# Fitting a minibinder to a TetR/AcrR family regulator

A tryptophan stands out on this target's surface, one helical turn from a glycine, so the largest side chain sits beside a spot with none at all. The protein is a TetR/AcrR family transcriptional regulator from Bacillaceae, and the binder is a helical miniprotein of 73 residues.

Target sequence: MSESTKKRIIDSALTLFKNKGFHEVSVRMIAKEAGVSNGGFYHHFQSKDELLYQINDFILTYVMETGKEVALKKESPVEKLEGMIRAFILAFDVYNLEISVMYRENHYLAPEYFEKIKEKRDEYQDYIYSIIKAGIKAGDIRSNTPLILNGMAIFGMINWTYQWYEKNRGITIDKIADVYIDFIMNALLTKKAKQNLRYEHLFLNDE

Starting binder: SKTFMERAADLSRDDNANSFILKYFYYFYLYQEYTGFYGPGSPENRKIIEEAEKAMEELRPILEPLIEEYEAQ

Structure prediction before any mutation:
Amino acid sequence: MSESTKKRIIDSALTLFKNKGFHEVSVRMIAKEAGVSNGGFYHHFQSKDELLYQINDFILTYVMETGKEVALKKESPVEKLEGMIRAFILAFDVYNLEISVMYRENHYLAPEYFEKIKEKRDEYQDYIYSIIKAGIKAGDIRSNTPLILNGMAIFGMINWTYQWYEKNRGITIDKIADVYIDFIMNALLTKKAKQNLRYEHLFLNDE
Amino acid sequence: SKTFMERAADLSRDDNANSFILKYFYYFYLYQEYTGFYGPGSPENRKIIEEAEKAMEELRPILEPLIEEYEAQ
């Protein structure tokens, strides 16, 4: 019951934030849309700001934990990286509205919440960088481009999905992930790694 | 110091044409982060945004033919 009400409040807030923007949405508007009193809202959230924080925290936790779970099942750094990238891309389909609000409204995070989210973002990014470092050491990922540029470019390409992805427009998120991984791996992998049969499945079939 | 075009030329000497795609998305990430999470409030952040926009604009004529050729497959 409490979780069902909390979910209704979150879903109402997400829709309102998307349609009107964070600043234009009041607790009263959220409560009305969710079918609860203002007191019902405050039972679950201390403020609109804390609600925005919880949305961010949930998405980052989901992406990081899902990606780490997939990566732990893989042996090579390249396959770990593919798994992390794929998990993040798939999250755009599962949490499309949440991620959209996150990218549009994050600069409204109150300072204490901003710092908490920054720490989580830094942890996730450091994990990705550690995988890329291992790939470079193994001779599978190119070392002639700065590590940080490679990592940020990967995040940039994934974030670009937000600009154009529409959930019900014919192309599946799985196909999008296949295309992105092909692009990213063509750019990151050494010539030797691209010829390794172990990695053949990371690339789109020709023709 | 090197200009943006000199840096792009350095990366283009790499036989991997996809390095331009990575560079474009690196600047796109900076753009997204500084218009979004960090915000455009400070003069320093606005300068980063402007530099990222300029870099993406300069990369577009290089990338568009490559993207079109890839998409035609």
């Amino acid at each position: 019951m409490s979780e069902s009400t909390k979910k209704r409040i979150i879903d109402s807030a997400l829709t309102l934030f998307k349609n009107k923007g964070f600043h234009e949405v009041s607790v009263r508007m959220i409560a009305k849309e969710a079918g609860v009193s203002n007191g019902g809202f405050y039972h679950h959230f201390q403020s609109k700001d804390e609600l925005l924080y919880q949305i961010n925290d949930f998405i980052l936790t989901y992406v990081m934990e899902t990606g780490k779970e997939v990566a732990l099942k893989k042996e090579s750094p390249v396959e770990k990286l593919e798994g992390m990238i794929r998990a993040f891309i798939l999250a755009f389909d599962v949490y499309n509205l949440e991620i959209s609000v996150m990218y549009r409204e994050n600069h409204y995070l109150a300072p204490e919440y901003f710092e908490k989210i920054k720490e989580k973002r830094d942890e996730y990014q450091d994990y990705i960088y550690s995988i890329i470092k291992a790939g470079i050491k193994a001779g599978d990922i190119r070392s002639n481009t700065p590590l940080i540029l490679n990592g940020m470019a990967i995040f940039g390409m994934i974030n670009w999905t937000y600009q154009w992805y529409e959930k019900n427009r014919g192309i599946t998120i799985d196909k999008i992930a296949d295309v992105y991984i092909d692009f990213i791996m063509n750019a990151l992998l050494t010539k030797k790694a691209k010829q390794n049969l172990r990695y053949e499945h990371l690339f789109l079939n020709d023709e | 110091s090197k200009t943006f075009m000199e840096r792009a030329a350095d990366l283009s000497r790499d036989d991997n044409a996809n390095s331009f795609i990575l560079k474009y998305f690196y600047y796109f990430y900076l753009y997204q982060e500084y218009t979004g999470f960090y915000g455009p409030g400070s003069p320093e952040n606005r300068k980063i945004i402007e530099e990222a926009e300029k870099a993406m604009e300069e990369l577009r004529p290089i990338l568009e033919p490559l993207i079109e050729e890839y998409e035609a497959q």

All structures and binding changes here are computed predictions, not laboratory measurements.

The starting binder lays its second helix across that tryptophan and glycine, Trp160 and Gly156. Below, every residue numbered above 100 belongs to the target, and all others belong to the binder. Each mutant is made from, and compared with, the best design so far, called the working design.

## 1. Glu33Met and Tyr38Leu

Glu33Met with Tyr38Leu is predicted to be severely damaging. In the working design, Glu33 forms a salt bridge with the target's Arg121, and Tyr38 rests against Phe114. Methionine cannot pair with a charge, and leucine lacks a flat ring. The mutant has no reliable binding pose, and either substitution could be responsible.

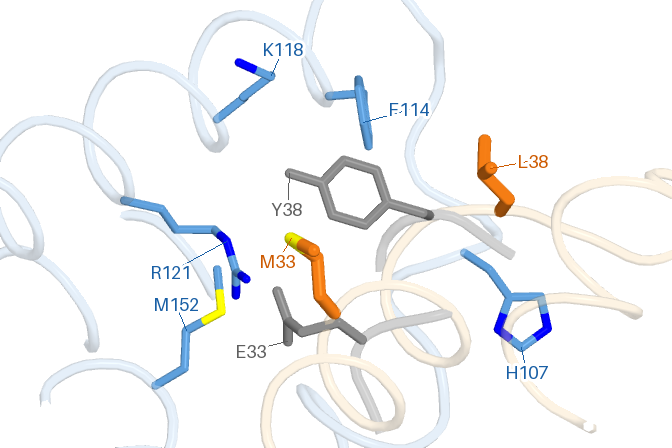
Glu33Met and Tyr38Leu, overlaid on the earlier pose near Arg121 and Phe114, with old side chains gray, new ones orange and target residues blue. In every panel, a dashed line is a polar contact in that particular model; a bond that most other predictions lack is treated as absent in the text.

## 2. Tyr26Trp and Phe37Asp

Combining Tyr26Trp and Phe37Asp is computed to be highly unfavorable. Tyr26 lies on the target's Leu149, Met152 and Ala153, while Phe37 nestles among Asn106, Phe114, Ile117, Lys118 and Arg121. Tryptophan needs more room, and aspartate puts a charge where a nonpolar ring was. Both are plausible problems, but the mutant cannot be placed with confidence.

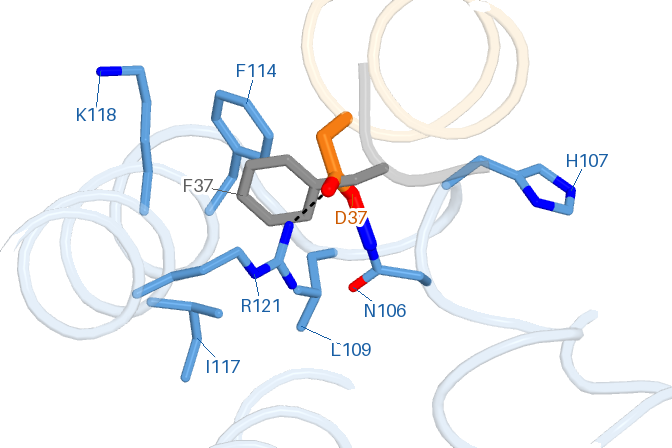
Phe37Asp beside the target's Asn106, Phe114, Ile117, Lys118 and Arg121.

## 3. Gly36Glu and Phe37Tyr

Together, Gly36Glu and Phe37Tyr are predicted to impair binding greatly. Gly36 makes a backbone hydrogen bond with the target's His107, an approach that a side chain might obstruct. Tyrosine keeps the ring at 37 but adds a hydroxyl that needs space and a partner. No dependable pose emerges to test either idea.

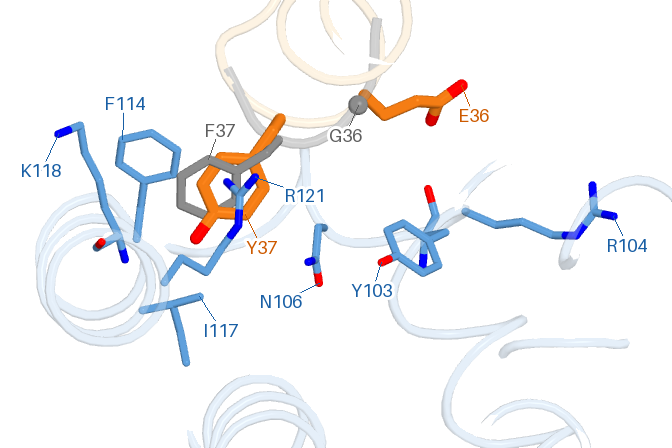
Gly36Glu and Phe37Tyr near the target's Tyr103, Asn106, Phe114 and Ile117.

## 4. Tyr29Glu and Phe37Tyr

Pairing Tyr29Glu with Phe37Tyr is predicted to diminish binding sharply. Tyr29 hydrogen-bonds to the target's Gln125 and covers Met152, Phe155 and Gly156, a nonpolar patch that should suit glutamate poorly. The binder's position becomes uncertain. Phe37Tyr is shared with the previous mutant, which makes it a suspect, though neither case isolates it.

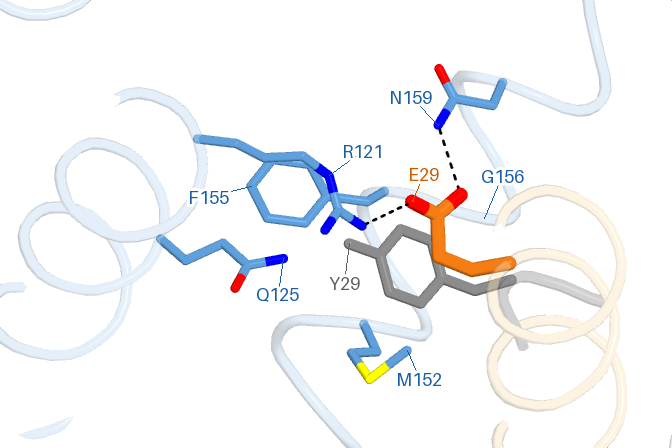
Tyr29Glu with the target's Gln125, Met152, Phe155 and Gly156.

## 5. Asp14Tyr and Phe25Ala

The mutant carrying Asp14Tyr and Phe25Ala is computed to be unfavorable. Asp14 sits in a loop without lasting target contact, whereas Phe25 covers Ala153, Gly156, Met157 and Trp160. Alanine would leave much of that surface bare. This is a reasonable guess at the cause, but the pose is unresolved and the loop substitution may contribute.

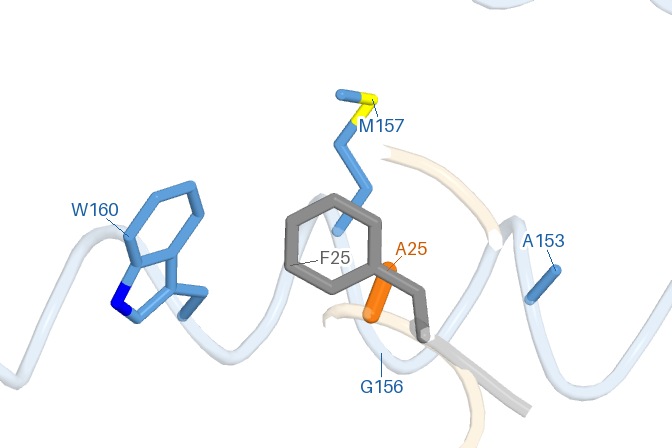
Phe25Ala facing the target's Ala153, Gly156, Met157 and Trp160.

## 6. Phe25Tyr and Phe37Lys

Phe25Tyr plus Phe37Lys is predicted to be very damaging. The first brings a hydroxyl to the nonpolar surface around the target's Met157. The second replaces the ring beside Phe114 with a positive charge near Lys118 and Arg121. Both seem poor chemical matches, and no trustworthy complex forms. The starting binder remains the working design.

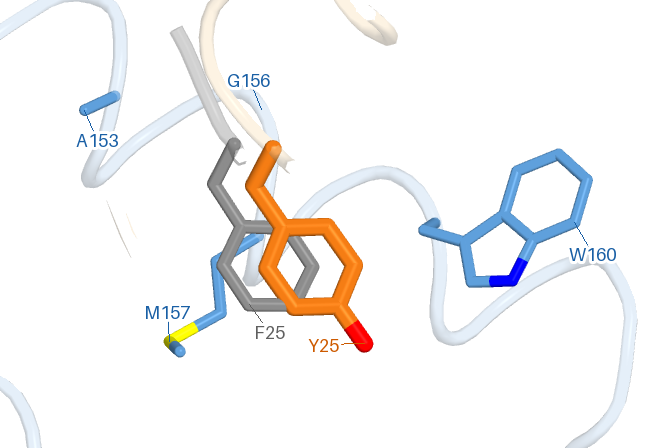
Phe25Tyr next to the target's Ala153, Gly156, Met157 and Trp160.

## 7. Ala8Leu and Ser19Pro

Ala8Leu with Ser19Pro is predicted to improve binding. Neither original residue touches the target consistently. Now Leu8, in the first helix, grazes Phe183, and Pro19, early in the second, sits against Thr145.

Their neighbors adjust too: Ala9 meets Phe183, Leu22 reaches Thr145, and Asn18 hydrogen-bonds to the backbone of Asn186, although Phe25 loses touch with Trp160. Proline is often accommodated near the start of a helix and may steady this one, but the credit belongs to the pair. Both substitutions enter the working design.

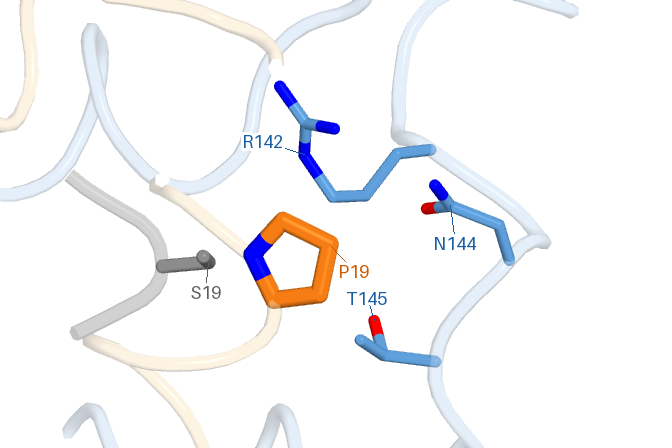
Ser19Pro near the target's Arg142, Asn144 and Thr145.

## 8. Tyr26Arg and Tyr29Val

Introducing Tyr26Arg and Tyr29Val is predicted to impair binding severely. Tyr26 now rests on the target's Leu149 and Met152, an unpromising place for arginine's charge. Valine is probably too short to replace Tyr29 over Phe155 and Gly156, and its side chain cannot hydrogen-bond to Gln125. The mutant has no credible pose, and the two effects cannot be separated.

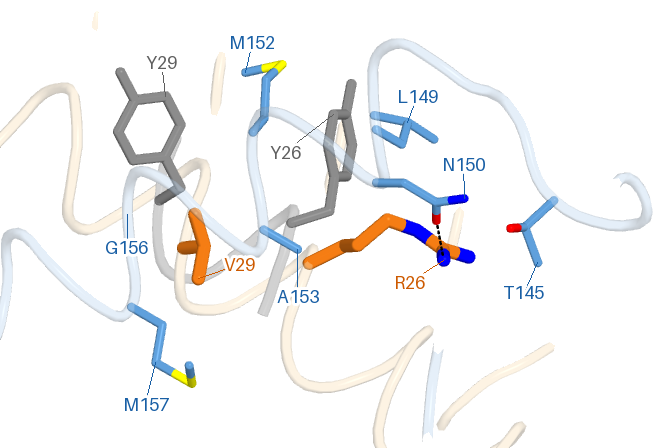
Tyr26Arg and Tyr29Val along the target's Leu149, Met152, Ala153 and Gly156.

## 9. Met5Phe

Met5Phe is predicted to boost binding substantially. The methionine, in the first helix, touches only the target's Trp160. Phenylalanine keeps that contact and extends to Trp164, Tyr180 and Phe183, while the binder's Phe25 regains Trp160.

A rigid ring probably fills this aromatic cluster better than a slim, flexible chain. As a lone substitution, Met5Phe can take the credit, and it joins the working design.

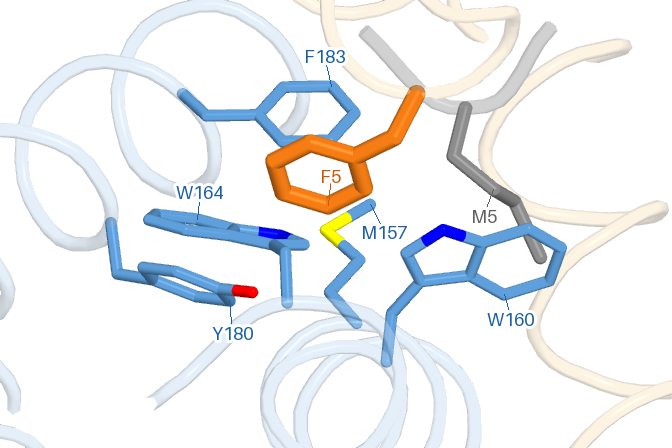
Met5Phe among the target's Trp160, Trp164, Tyr180 and Phe183.

## 10. Phe37Arg

On its own, Phe37Arg is computed to be strongly unfavorable. The ring's contacts with the target's Phe114, Ile117 and their neighbors give way to an uncertain pose. Repulsion from Lys118 and Arg121 may contribute, but mutants with aspartate or tyrosine here also fare badly. The broader inference is that this pocket prefers a wholly nonpolar ring.

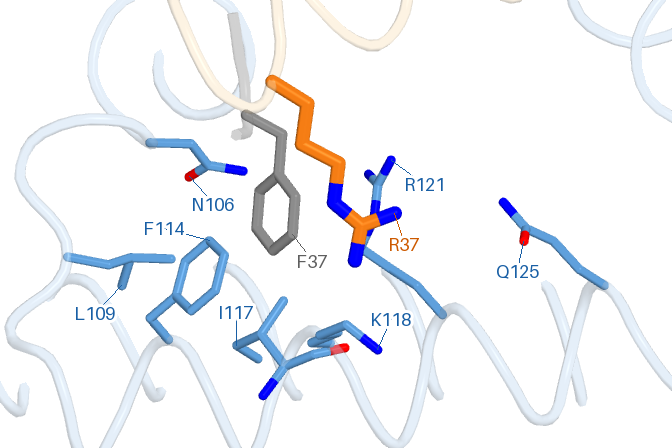
Phe37Arg, overlaid on the earlier pose, with the target's Phe114, Ile117, Lys118 and Arg121.

## 11. Glu58Lys and Leu66Lys

Glu58Lys together with Leu66Lys is predicted to be advantageous. Both lie in the binder's third helix, and neither holds a target contact before or after, so the contacts do not explain the gain. A shift in overall charge or helix stability is possible. Both lysines are carried into the working design.

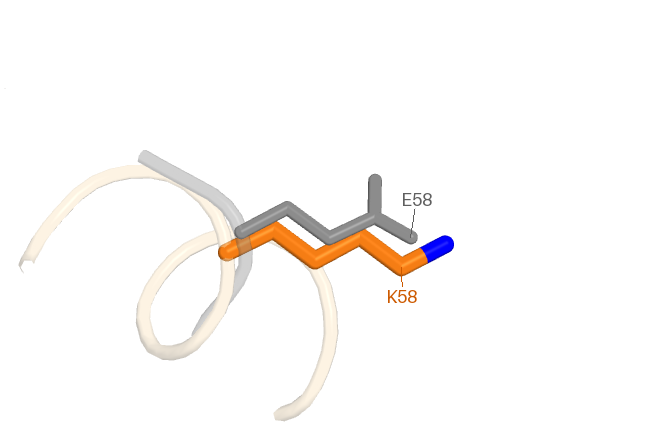
Glu58Lys, with no target residue near enough to be drawn.

## 12. Asp15Glu

Asp15Glu is predicted to diminish binding greatly. Asp15, at the start of the second helix, forms salt bridges with the target's Arg142 and Lys194. Glutamate loses both and pairs with Lys191 instead. The charge is unchanged, so the extra methylene probably puts the carboxylate in the wrong place for its original partners.

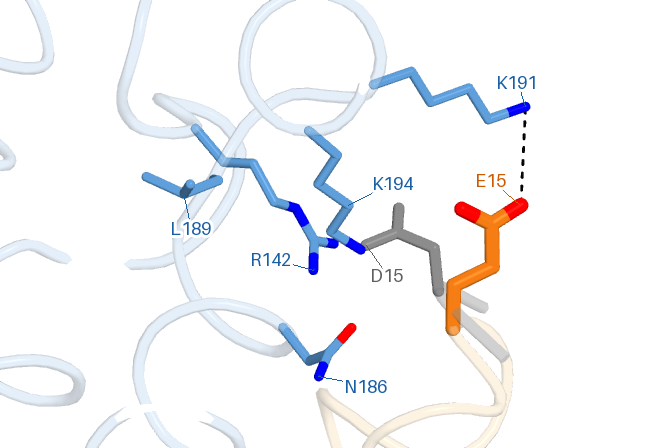
Asp15Glu among the target's Arg142, Lys191 and Lys194.

## 13. Arg13Ser and Tyr26Phe

Arg13Ser with Tyr26Phe is computed to be very unfavorable. Arg13 forms a salt bridge with the target's Asp182, whereas serine merely brushes Asn186. Phe26 keeps the tyrosine's contacts with Leu149 and Met152. Elsewhere, Phe5 and Ala9 leave Phe183, and Asp15 loses Arg142. This pattern suggests that the salt bridge helps seat the first helix, although a role for the missing hydroxyl cannot be excluded.

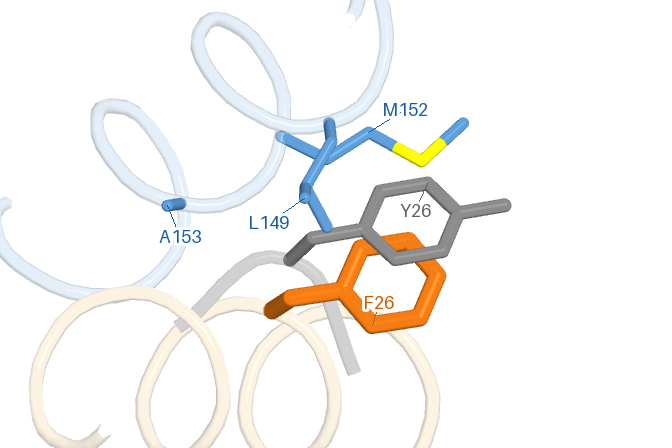
Tyr26Phe against the target's Leu149, Met152 and Ala153.

## 14. Phe28Trp

Phe28Trp is predicted to be highly damaging. Like phenylalanine, the indole lies on the target's Gly156 and Trp160, and it also reaches Gln163. Along the same binder helix, however, Pro19 loses Thr145, Leu22 loses Leu188, and Phe25 loses Gly156. The larger ring seems to gain its local contact by nudging the helix out of place.

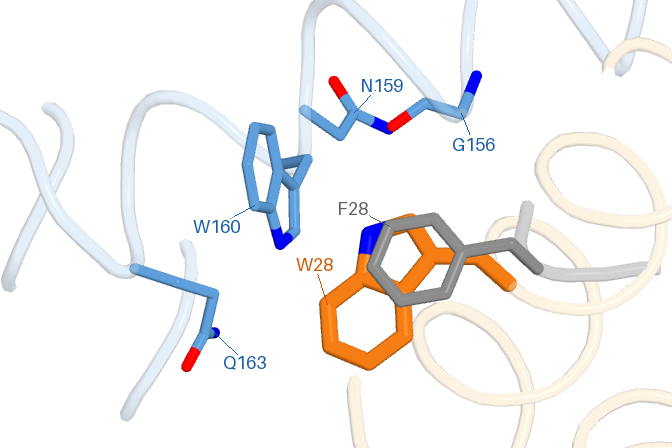
Phe28Trp beside the target's Gly156, Asn159, Trp160 and Gln163.

## 15. Phe5Asp and Phe25Leu

Phe5Asp and Phe25Leu are jointly predicted to impair binding by a wide margin. Phe5 sits against the target's Trp160, Tyr180 and Phe183, but aspartate finds no stable contact. Leu25 retains Ala153 and Met157 while giving up Gly156, Trp160 and Phe183. Asp15 also loses Arg142, and Pro19 and Leu22 leave Thr145. Both substitutions withdraw a ring from the same aromatic cluster, so they may share the blame.

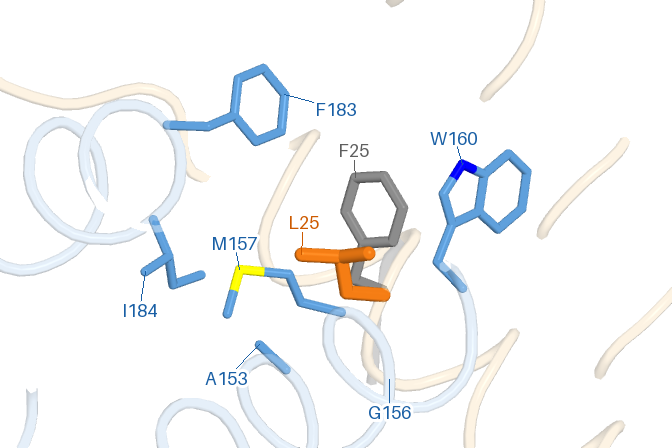
Phe25Leu with the target's Ala153, Gly156, Met157, Trp160 and Phe183.

## 16. Tyr29Phe

Tyr29Phe is predicted to diminish binding markedly. Removing the hydroxyl ends the hydrogen bond to the target's Gln125. The ring also leaves Met152 and Phe155, keeping only Gly156, which Phe25 in turn loses. The hydrogen bond probably holds the ring in position. A need for both ring and hydroxyl would also fit the glutamate and valine mutants.

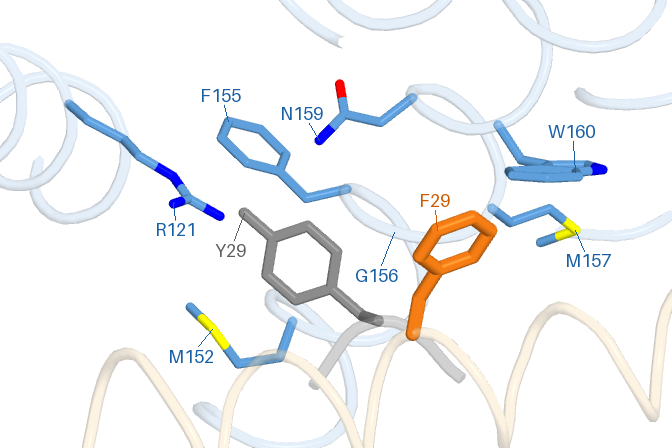
Tyr29Phe near the target's Met152, Phe155 and Gly156.

## 17. Phe28Ala and Arg60Gln

The combination of Phe28Ala and Arg60Gln is computed to be deeply unfavorable. Alanine no longer reaches the target's Gly156 or Trp160, and position 60 stays off the interface throughout. Gln32 moves onto Trp160 and Asp15 onto Lys191, but Asp15 loses Arg142, Pro19 loses Thr145, and Phe25 loses Gly156. Although Arg60Gln clouds the comparison, this and the tryptophan mutant suggest that position 28 needs a ring of just the original size.

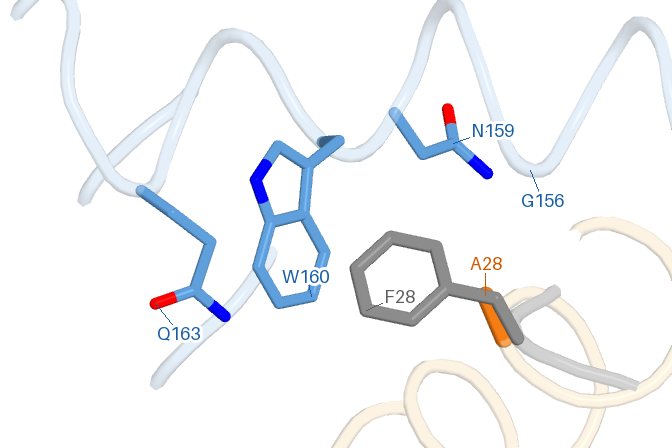
Phe28Ala facing the target's Gly156, Asn159, Trp160 and Gln163.

## 18. Leu22Phe

Leu22Phe is predicted to be severely damaging. Leucine fits among the target's Thr145, Ala153, Ala187 and Leu188. Phenylalanine gives up Thr145 and adds Leu149, Asn150 and Met157, and farther along, Phe37 picks up Leu109. Meanwhile, Phe5 loses Phe183, Asp15 loses Arg142, and Pro19 loses Thr145. As with Phe28Trp, extra bulk appears to disturb the fit elsewhere.

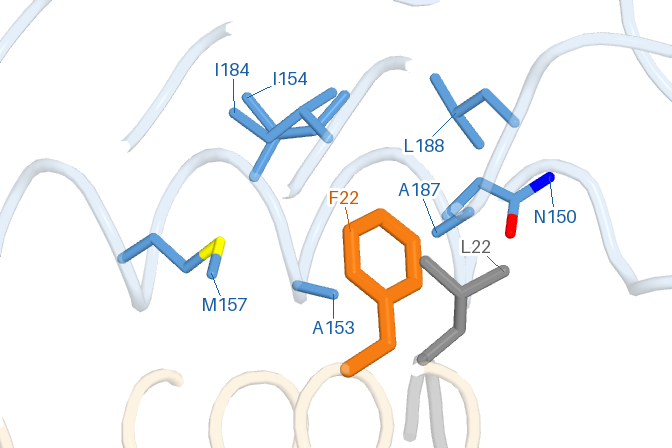
Leu22Phe among the target's Asn150, Ala153, Met157, Ala187 and Leu188.

## What the target wants from a binder

The best design overall is mutant 11, carrying Met5Phe, Ala8Leu, Ser19Pro, Glu58Lys and Leu66Lys. It is predicted to bind far better than the starting binder, with a confidently modelled interface.

Final binder: SKTFFERLADLSRDDNANPFILKYFYYFYLYQEYTGFYGPGSPENRKIIEEAEKAMEKLRPILEPKIEEYEAQ

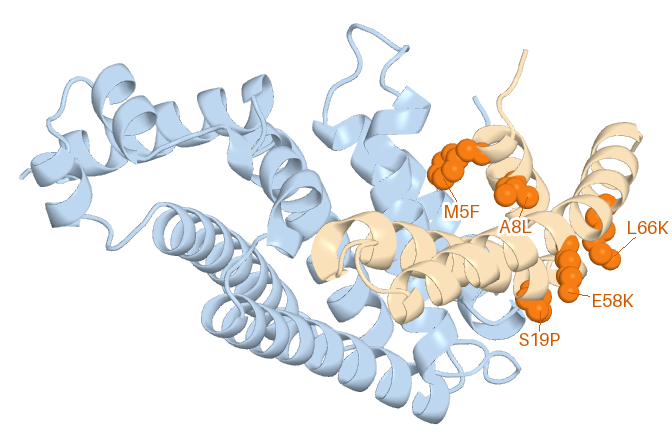
The final complex, with the target pale blue, the binder pale orange and side chains that differ from the start as orange spheres.

The predictions favor aromatic rings around the target's Trp160 and Gly156. Phe5 gives the clearest gain, reaching from Trp160 to Tyr180 and Phe183, while Phe25 and Phe28 cover the glycine and tryptophan. Further along, the modelled interface prefers tyrosine at 29, with its hydroxyl on Gln125, and phenylalanine at 37, against Phe114 and Ile117. Position 22 suits leucine better than a ring.

At the edge, the predictions favor a short acidic side chain at 15, between Arg142 and Lys194. The Arg13 and Glu33 salt bridges, Gly36, and the tyrosines at 26 and 38 also look worth keeping, though they are only changed in pairs. Leu8 with Pro19, and the two distant lysines, are likewise supported only as pairs.

The changes to avoid, by these predictions, are charges in the nonpolar pockets, smaller replacements for the central rings, and added bulk at 22 or 28. Even conservative substitutions deserve caution, since one extra methylene at 15 or one missing hydroxyl at 29 carries a large computed cost.